Nanobody substitutions against an isopropylmalate dehydrogenase-like domain

The target is an isopropylmalate dehydrogenase-like domain-containing protein from Chloroflexota.

Target sequence: MKLNRQRPWTIVVMEGDQTGQELLEEALRVLDPGVTRVPIRFLRFDLSLENRRRTRNGVVIEAAEAMKEAGLGLKAATITPEDPSDVGSPNALLREHIDGMER

Starting nanobody: QVQLQESGGGLVQAGGSLRLSCAVSGITASESIMYWYRQAPGKQRELVAIINSNGYTDYADSAKGRFTISRDNTKNTVYLQMDNLKPEDTAVYYCNAFRRLRHYWGQGTQVTVSS

The two are predicted to dock like this:
């Protein structure tokens, strides 16, 4: 067996809400290292509405930082609350923190 | 290595103010996501405030309008100014940094607000 210096692939997993999370879990089953025989490390961030509220979007910013390092990610669909004073959509915040850090 | 040291806690009367400090070493606070959490006896730890490297800040509903998170980059220190304190603010307050995909915790500082 050839040992190469390949590090495991890190995939950022941005967990979401309801049916979006269910679909993500099915995708993760296909990517499981026991199935693919590839050393994949999942780095999970809970972007569910409840946790976005609990962390005041802190978890979204953490996921954005992880994405900048890993370069690969999977995101489930998330609920956007109607109240503009609530946590909003994580998608815009993710895009802003990933792109805005470039400068 | 990485150390976070909280200070500034103590006993204060309701309506009073305190400023908590978190001295950070081993990492740069201005390049980290910095948090204040608190934990009252028998309760789960809860977020109080967040400040990230871009200066974005936010607060738990219980803290909005009364607490202010800030950062002094020359001292590598994060602060929590707590005004109009209430007995329900009584808790151990923890500083936390998220840097290079790891969370670092301080030991906590006790804040006690008497009526």
């Amino acid at each position: 067996m050839k040992l190469n210096r390949q590090r495991p692939w890190t995939i950022v997993v941005m967990e979401g809400d309801q049916t979006g999370q269910e679909l993500l879990e099915e995708a993760l089953r296909v990517l499981d290292p026991g199935v693919t025989r590839v050393p994949i490390r999942f780095l999970r961030f809970d972007l569910s509405l409840e946790n976005r509220r609990r962390t005041r979007n802190g978890v979204v910013i953490e996921a954005a930082e992880a994405m900048k390092e890993a370069g690969l990610g999977l995101k489930a669909a998330t609920i956007t609350p109607e109240d503009p004073s609530d946590v909003g959509s994580p998608n815009a915040l993710l895009r802003e923190h990933i792109d805005g850090m470039e400068r | 290595q990485v150390q976070l040291q909280e200070s500034g806690g103590g006993l204060v009367q309701a309506g009073g103010s305190l400023r908590l400090s978190c001295a950070v070493s081993g990492i740069t606070a201005s390049e980290s996501i910095m948090y204040w959490y608190r934990q009252a006896p028998g309760k789960q730890r809860e977020l109080v405030a967040i400040i990230n490297s871009n200066g974005y800040t936010d607060y738990a509903d219980s803290a909005k309008g009364r607490f202010t998170i800030s950062r002094d980059n020359t001292k590598n220190t994060v602060y929590l100014q707590m005004d109009n304190l209430k007995p329900e603010d009584t808790a151990v307050y923890y500083c936390n940094a998220f840097r290079r995909l790891r969370h670092y915790w301080g030991q906590g500082t006790q804040v006690t607000v008497s009526s």

The site is largely helical. The target's Ile61 and Ala66 lie among the acidic Glu62, Glu65 and Glu69, with Leu93 and His97 on another helical stretch and Arg56 and Glu102 in loops. All structures and outcomes here are computed, and no experiment supports them. Numbering is sequential along each chain and follows no antibody scheme. Each mutant is built from and compared with the working design, the best nanobody so far.

1. Asn54, in the binder's CDR2, only grazes the target's His97 and Met101. What does N54I do? The mutant ranks better and becomes the working design. Ile54 packs on the target's His97, and the binder's Tyr35 gains contact with the target's Gly58. A nonpolar side chain with enough reach probably suits the histidine ring better than an amide does.

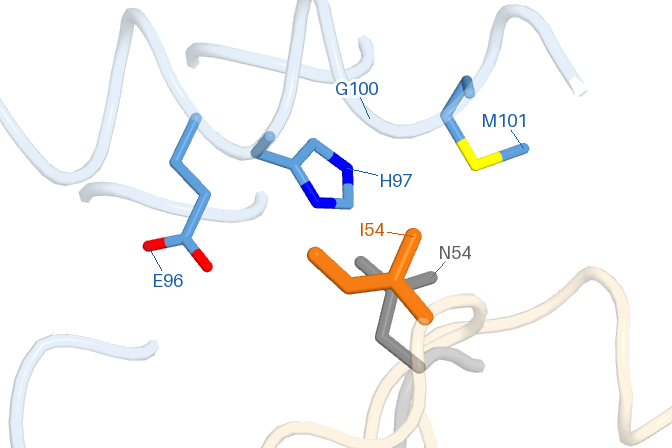
N54I near the target's His97 and Met101, with the old side chain gray, the new one orange and target residues blue. Only one of the repeated predictions is pictured each time, with dashes for its possible hydrogen bonds; the description keeps to bonds found in a majority of the models.

2. In CDR2, Ile50 brushes the target's Gly58 and Ile61, Ile54 packs on its His97, and Asp58 forms a salt bridge with its Arg56. How does I50S/I54Y/D58E fare? It ranks far worse, with no reliable pose, and is dropped. Lost nonpolar surface, a bulky ring or a longer acid could each be responsible.

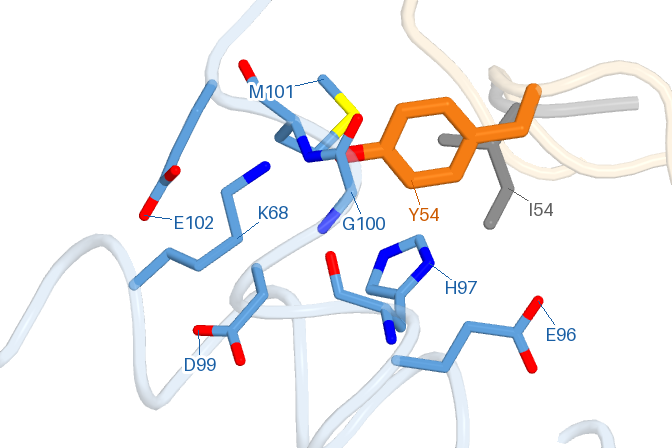
I54Y, overlaid on the earlier pose, near the target's Glu96, His97 and Met101.

3. Phe98, in CDR3, lies against the target's Glu62. What follows from F98Y? Predicted binding is severely impaired, and Phe98 stays. No convincing complex forms, although only a hydroxyl is added. The ring may occupy a snug space with no room for a polar tip.

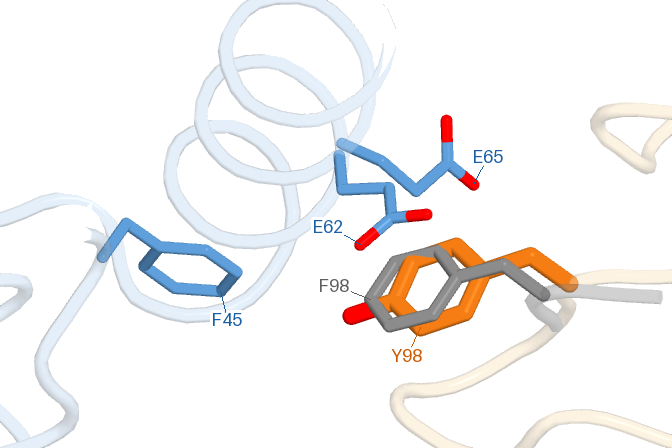
F98Y beside the target's Phe45, Glu62 and Glu65.

4. The binder's Tyr35 packs on the target's Gly58 and hydrogen-bonds to its Glu62. Ser53 skims the target's Glu65 and Met101, and Leu101 packs on its Ala66 and Glu69. Where does Y35I/S53N/L101Q rank? Far worse, without a dependable pose, so it is discarded. Isoleucine cannot make the hydrogen bond and glutamine is more polar than leucine, but their effects cannot be separated.

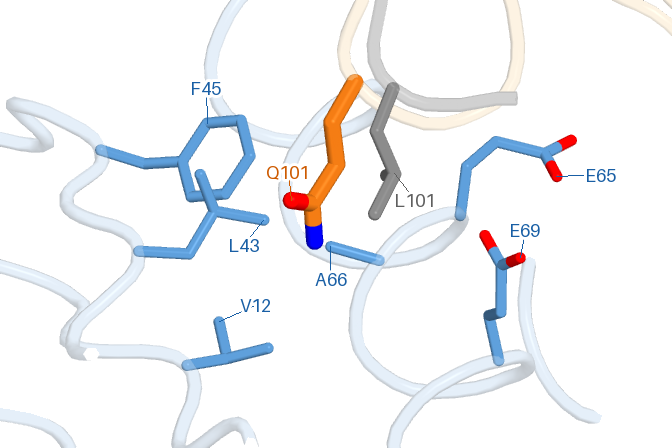
L101Q, overlaid on the earlier pose, near the target's Leu43, Ala66 and Glu69.

5. Ala29, in CDR1, has no lasting contact with the target. Does A29F matter? It ranks worse and is not kept. Phe29 makes no steady contact either, yet Tyr35 loses the target's Gly58 and Leu101 loses its Glu69. The large ring may disturb the binder's loops indirectly.

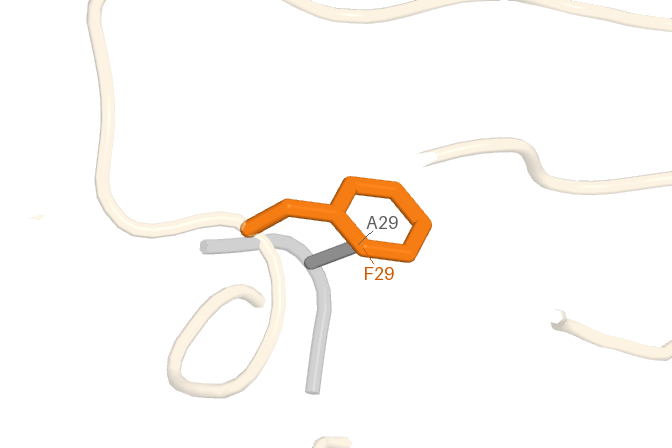
A29F, with no target residue close enough to be drawn.

6. The binder's Ile50 lightly touches the target's Gly58 and Ile61. What is the effect of I50P? It is predicted to impair binding, so Ile50 remains. Pro50 has no steady contact. Leu47 gains a backbone hydrogen bond to the target's Arg56, but Tyr35, Leu47 and Asp58 lose packing on the target's Gly58, Thr55 and Arg56, respectively. Proline, rigid and lacking a backbone NH, probably distorts the strand leading into CDR2.

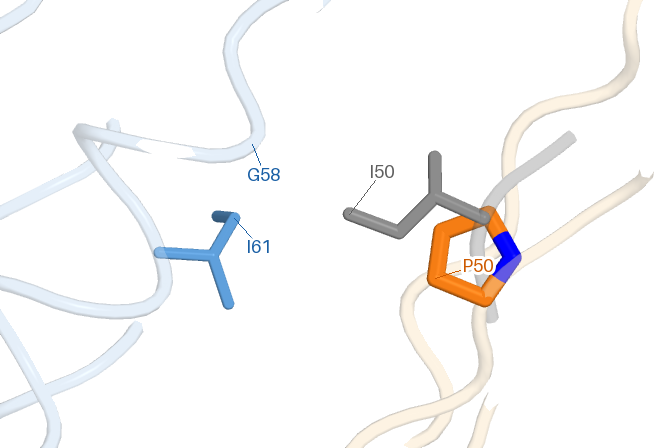
I50P near the target's Gly58 and Ile61.

7. His103, in CDR3, hydrogen-bonds to the target's Glu62. How does H103K compare? The mutant ranks worse and is set aside. Lys103 does form a salt bridge with that glutamate, while Tyr35 loses the target's Gly58. A flexible, strongly hydrated lysine may gain less from the pairing than a compact ring does.

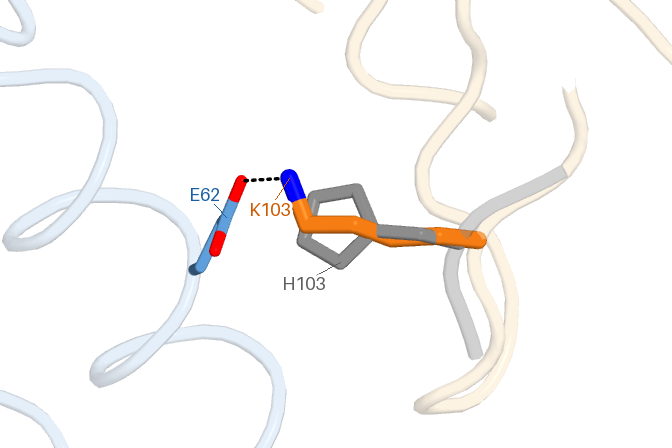
H103K beside the target's Glu62.

8. The binder's Glu31 has no steady partner, Ser53 skims the target's Glu65 and Met101, and Asp58 packs and forms a salt bridge with its Arg56. What comes of E31R/S53R/D58N? It is predicted to improve binding, and all three substitutions enter the working design. Arg31 forms a salt bridge with the target's Glu102. Arg53 forms one with the target's Glu65, packs on its Glu102 and, despite the like charge, its Lys68, and hydrogen-bonds to its backbone at His97, Gly100 and Arg103. Asn58 still packs on the target's Arg56, trading the salt bridge for a hydrogen bond to that residue's backbone. Ile50, Ile54 and Tyr56 gain packing on the target's Arg56, Gly100 and Leu93, respectively, while Tyr35 loses its Gly58 contact. Long cationic side chains plausibly suit this acidic patch, though no single substitution can be credited.

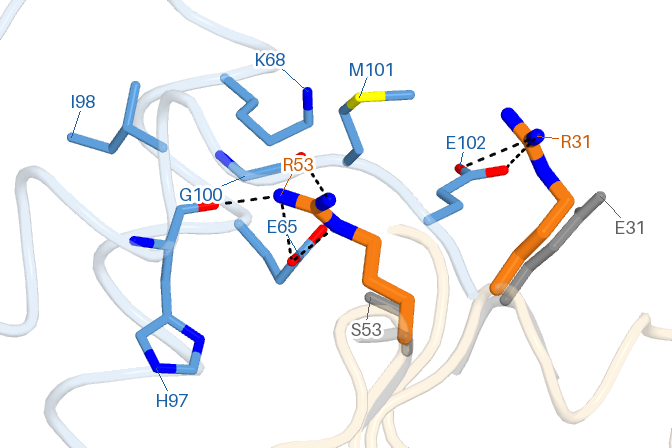
S53R and E31R near the target's Glu65, Lys68, His97 and Glu102.

9. Tyr56, in CDR2, packs on the target's Ile61, Leu93 and His97. What happens with Y56Q? It ranks far worse, and the tyrosine is retained. Gln56 merely grazes the target's His97. Arg31 loses the target's Glu102, and Arg53 stops packing on its Glu65 while gaining its Met101. The broad ring likely bridges two helical stretches and steadies neighboring contacts.

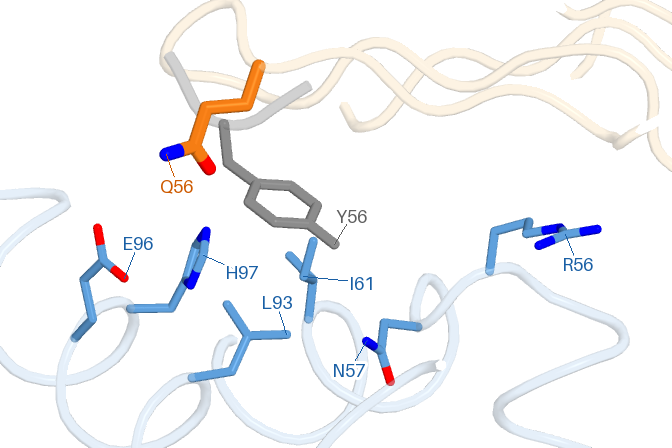
Y56Q near the target's Ile61, Leu93 and His97.

10. Arg100, in CDR3, just reaches the target's Glu69. What does R100S change? The ranking is essentially unchanged, and the working design keeps arginine. Ser100 touches the same glutamate just as lightly, suggesting that an opposite charge adds little without close pairing.

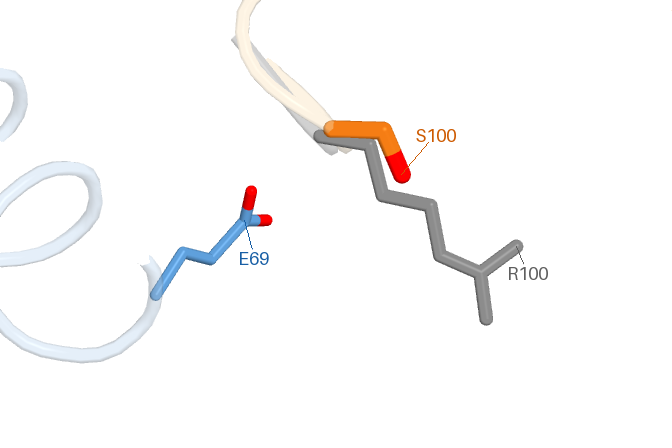
R100S near the target's Glu69.

11. The binder's Arg31 pairs with the target's Glu102, Asn52 packs on its Ile61 and hydrogen-bonds to its His97, and Leu101 packs on its Ala66 and Glu69. How does R31N/N52E/L101V rank? Far worse, and none is adopted. Asn31 has no steady contact, Glu52 keeps the asparagine's contacts, and Val101 trades the target's Glu69 for its Leu43. Ile33 loses the target's Glu65, and Arg53 loses its packing on the target's Lys68 and its bond to the His97 backbone. Removing positive charge and adding negative charge near an acidic surface is a plausible cause, though none of the three is isolated.

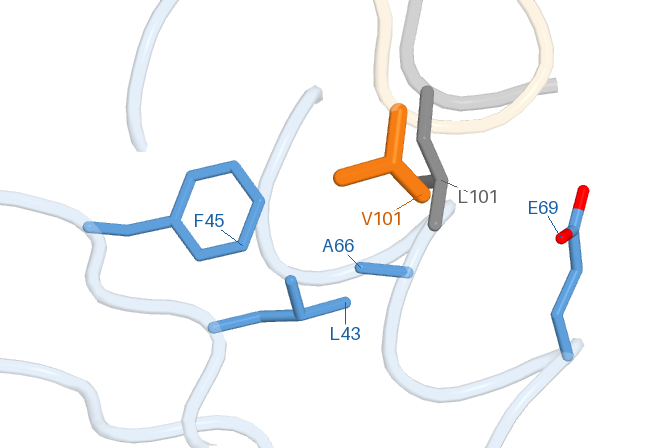
L101V near the target's Leu43, Ala66 and Glu69.

12. The binder's Ile33 packs on the target's Ile61, Glu62 and Glu65, Tyr35 hydrogen-bonds to its Glu62, and Tyr56 covers its Ile61, Leu93 and His97. What results from I33L/Y35T/Y56D? The mutant ranks worse and is rejected. The pose shifts: Leu33 no longer reaches the target's Ile61, Thr35 only brushes its Glu62, and Asp56 has no steady contact. Arg31 loses the target's Glu102. In the framework, Tyr37 now hydrogen-bonds to the target's Glu62, and Leu47 moves from its Arg56 to its Gly58 and Glu62. These new contacts may partly offset the missing rings.

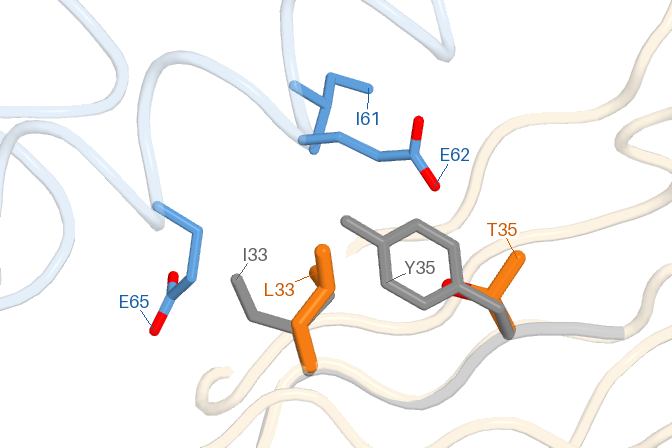
I33L and Y35T near the target's Ile61, Glu62 and Glu65, with the old binder overlaid on the new pose.

13. The binder's Tyr35 and Phe98 meet the target's Glu62, by a hydrogen bond and by packing, while Leu101 rests on its Ala66 and Glu69. How does Y35F/F98I/L101N do? It ranks far worse and is abandoned, as no credible pose emerges. Losing the hydroxyl, the ring or the leucine's nonpolar surface could each contribute.

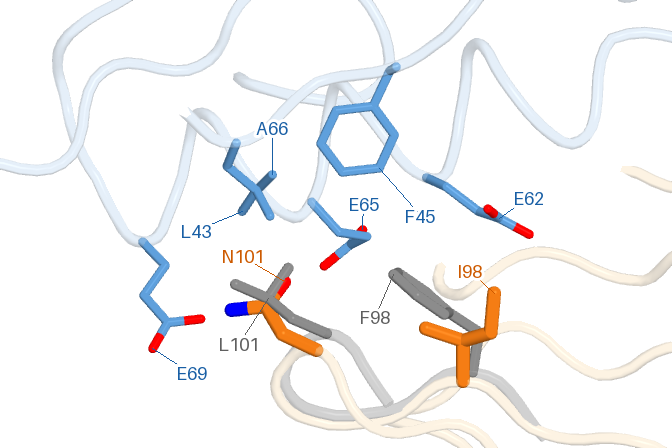
L101N and F98I, overlaid on the earlier pose, near the target's Phe45, Glu62 and Ala66.

14. Ile33, in CDR1, lies across the target's Ile61, Glu62 and Glu65. What does I33T bring? Predicted binding suffers greatly, so Ile33 stays. The nanobody finds no reliable placement. Threonine is also branched but smaller and polar, which suggests that nonpolar bulk matters against this helix.

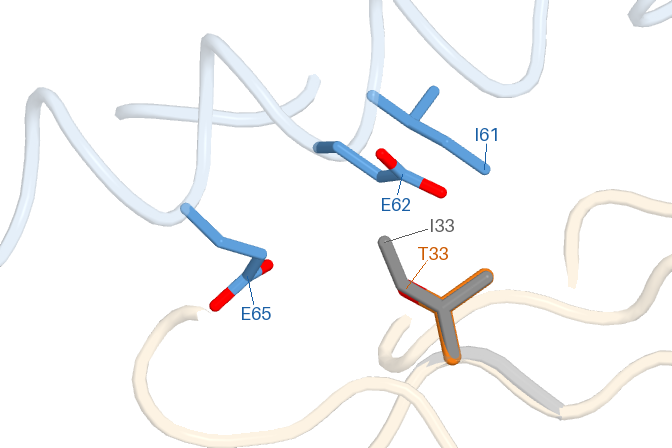
I33T, overlaid on the earlier pose, beside the target's Ile61, Glu62 and Glu65.

15. The binder's Phe98 packs on the target's Glu62. What does F98I do alone? It ranks far worse, yields no trustworthy pose and is dropped. This substitution could thus account for the result of mutant 13 by itself. Taken with F98Y, it suggests a need for a flat ring with no polar tip.

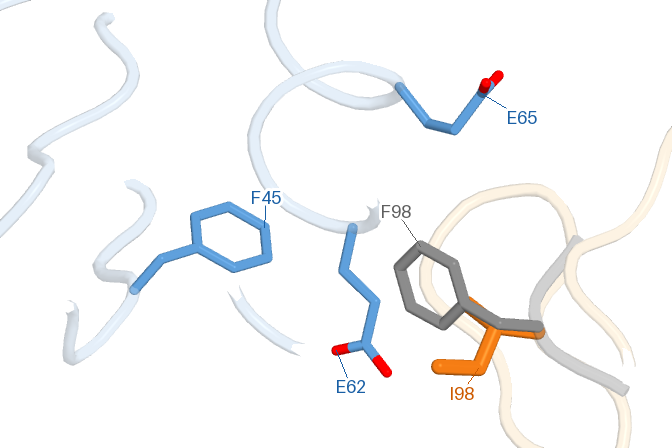
F98I, overlaid on the earlier pose, near the target's Phe45, Glu62 and Glu65.

16. The binder's Ile54 now packs on the target's His97, Gly100 and Met101. How does I54V compare? It ranks far worse, and isoleucine is kept. Val54 only skims the target's Met101, which Arg53 now packs on. Arg31 loses the target's Glu102, and Asn52 loses its Ile61. One carbon shorter, valine apparently lacks the reach to hold CDR2 against this surface.

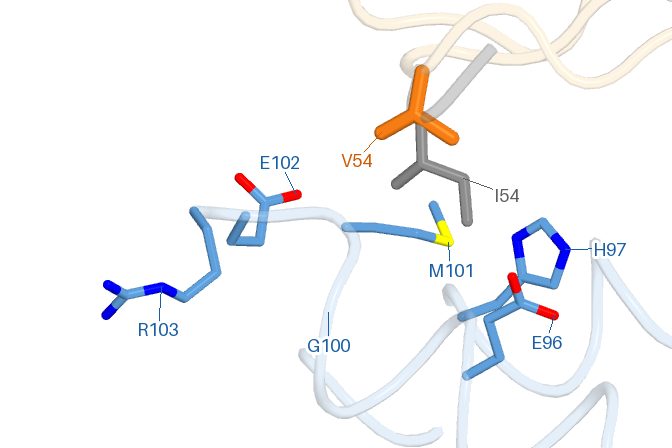
I54V near the target's His97, Gly100 and Met101.

17. Asn52, in CDR2, packs on the target's Ile61 and hydrogen-bonds to its His97. What is the outcome of N52S? The mutant ranks better and becomes the working design. Ser52 keeps both interactions and also packs on the histidine. Its smaller side chain may let the loop settle closer.

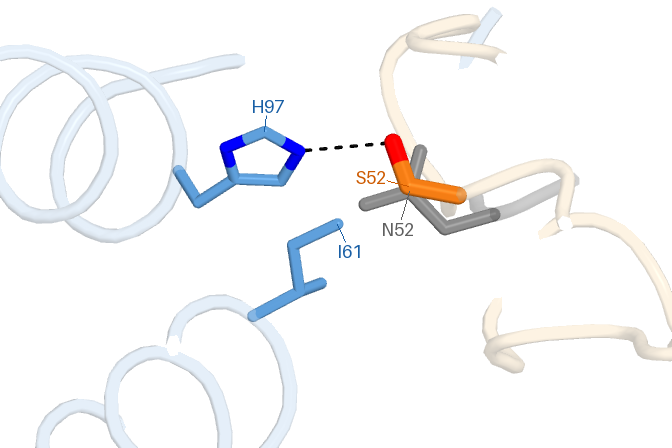
N52S beside the target's Ile61 and His97.

The best design overall carries E31R/N52S/S53R/N54I/D58N. It ranks far better than the starting nanobody, and its interface is predicted with confidence.

Final nanobody: QVQLQESGGGLVQAGGSLRLSCAVSGITASRSIMYWYRQAPGKQRELVAIISRIGYTNYADSAKGRFTISRDNTKNTVYLQMDNLKPEDTAVYYCNAFRRLRHYWGQGTQVTVSS

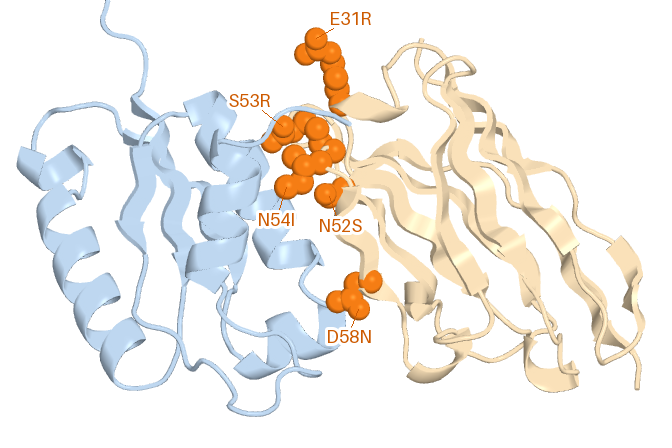
The final complex, with the target pale blue, the binder pale orange and side chains that differ from the start as orange spheres.

Against this target, the predictions favor close nonpolar packing flanked by polar contacts. On the target's Ile61–Glu65 stretch, they favor the binder's Ile33 and the plain aromatic ring of Phe98. The binder's Tyr35 and His103 hydrogen-bond to the target's Glu62, and Leu101 covers its Ala66, although positions 35 and 101 are only changed alongside others. Around the target's His97, they favor a small hydrogen-bonding residue at binder position 52, the reach of isoleucine at 54 and a broad ring at 56.

Arginines at binder positions 31 and 53, facing the target's Glu102 and Glu65, are favored as a set with Asn58. That asparagine joins the binder's Leu47, Ile50 and Asp61 around the target's Arg56, while the binder's Arg71 and Asn73 hydrogen-bond to the backbone of the target's Arg103. Binder position 100 accepts arginine or serine. The predictions argue against shrinking the side chains at binder positions 33, 54 and 56, and against tyrosine or isoleucine at 98, proline at 50, a bulky ring at 29 and lysine at 103.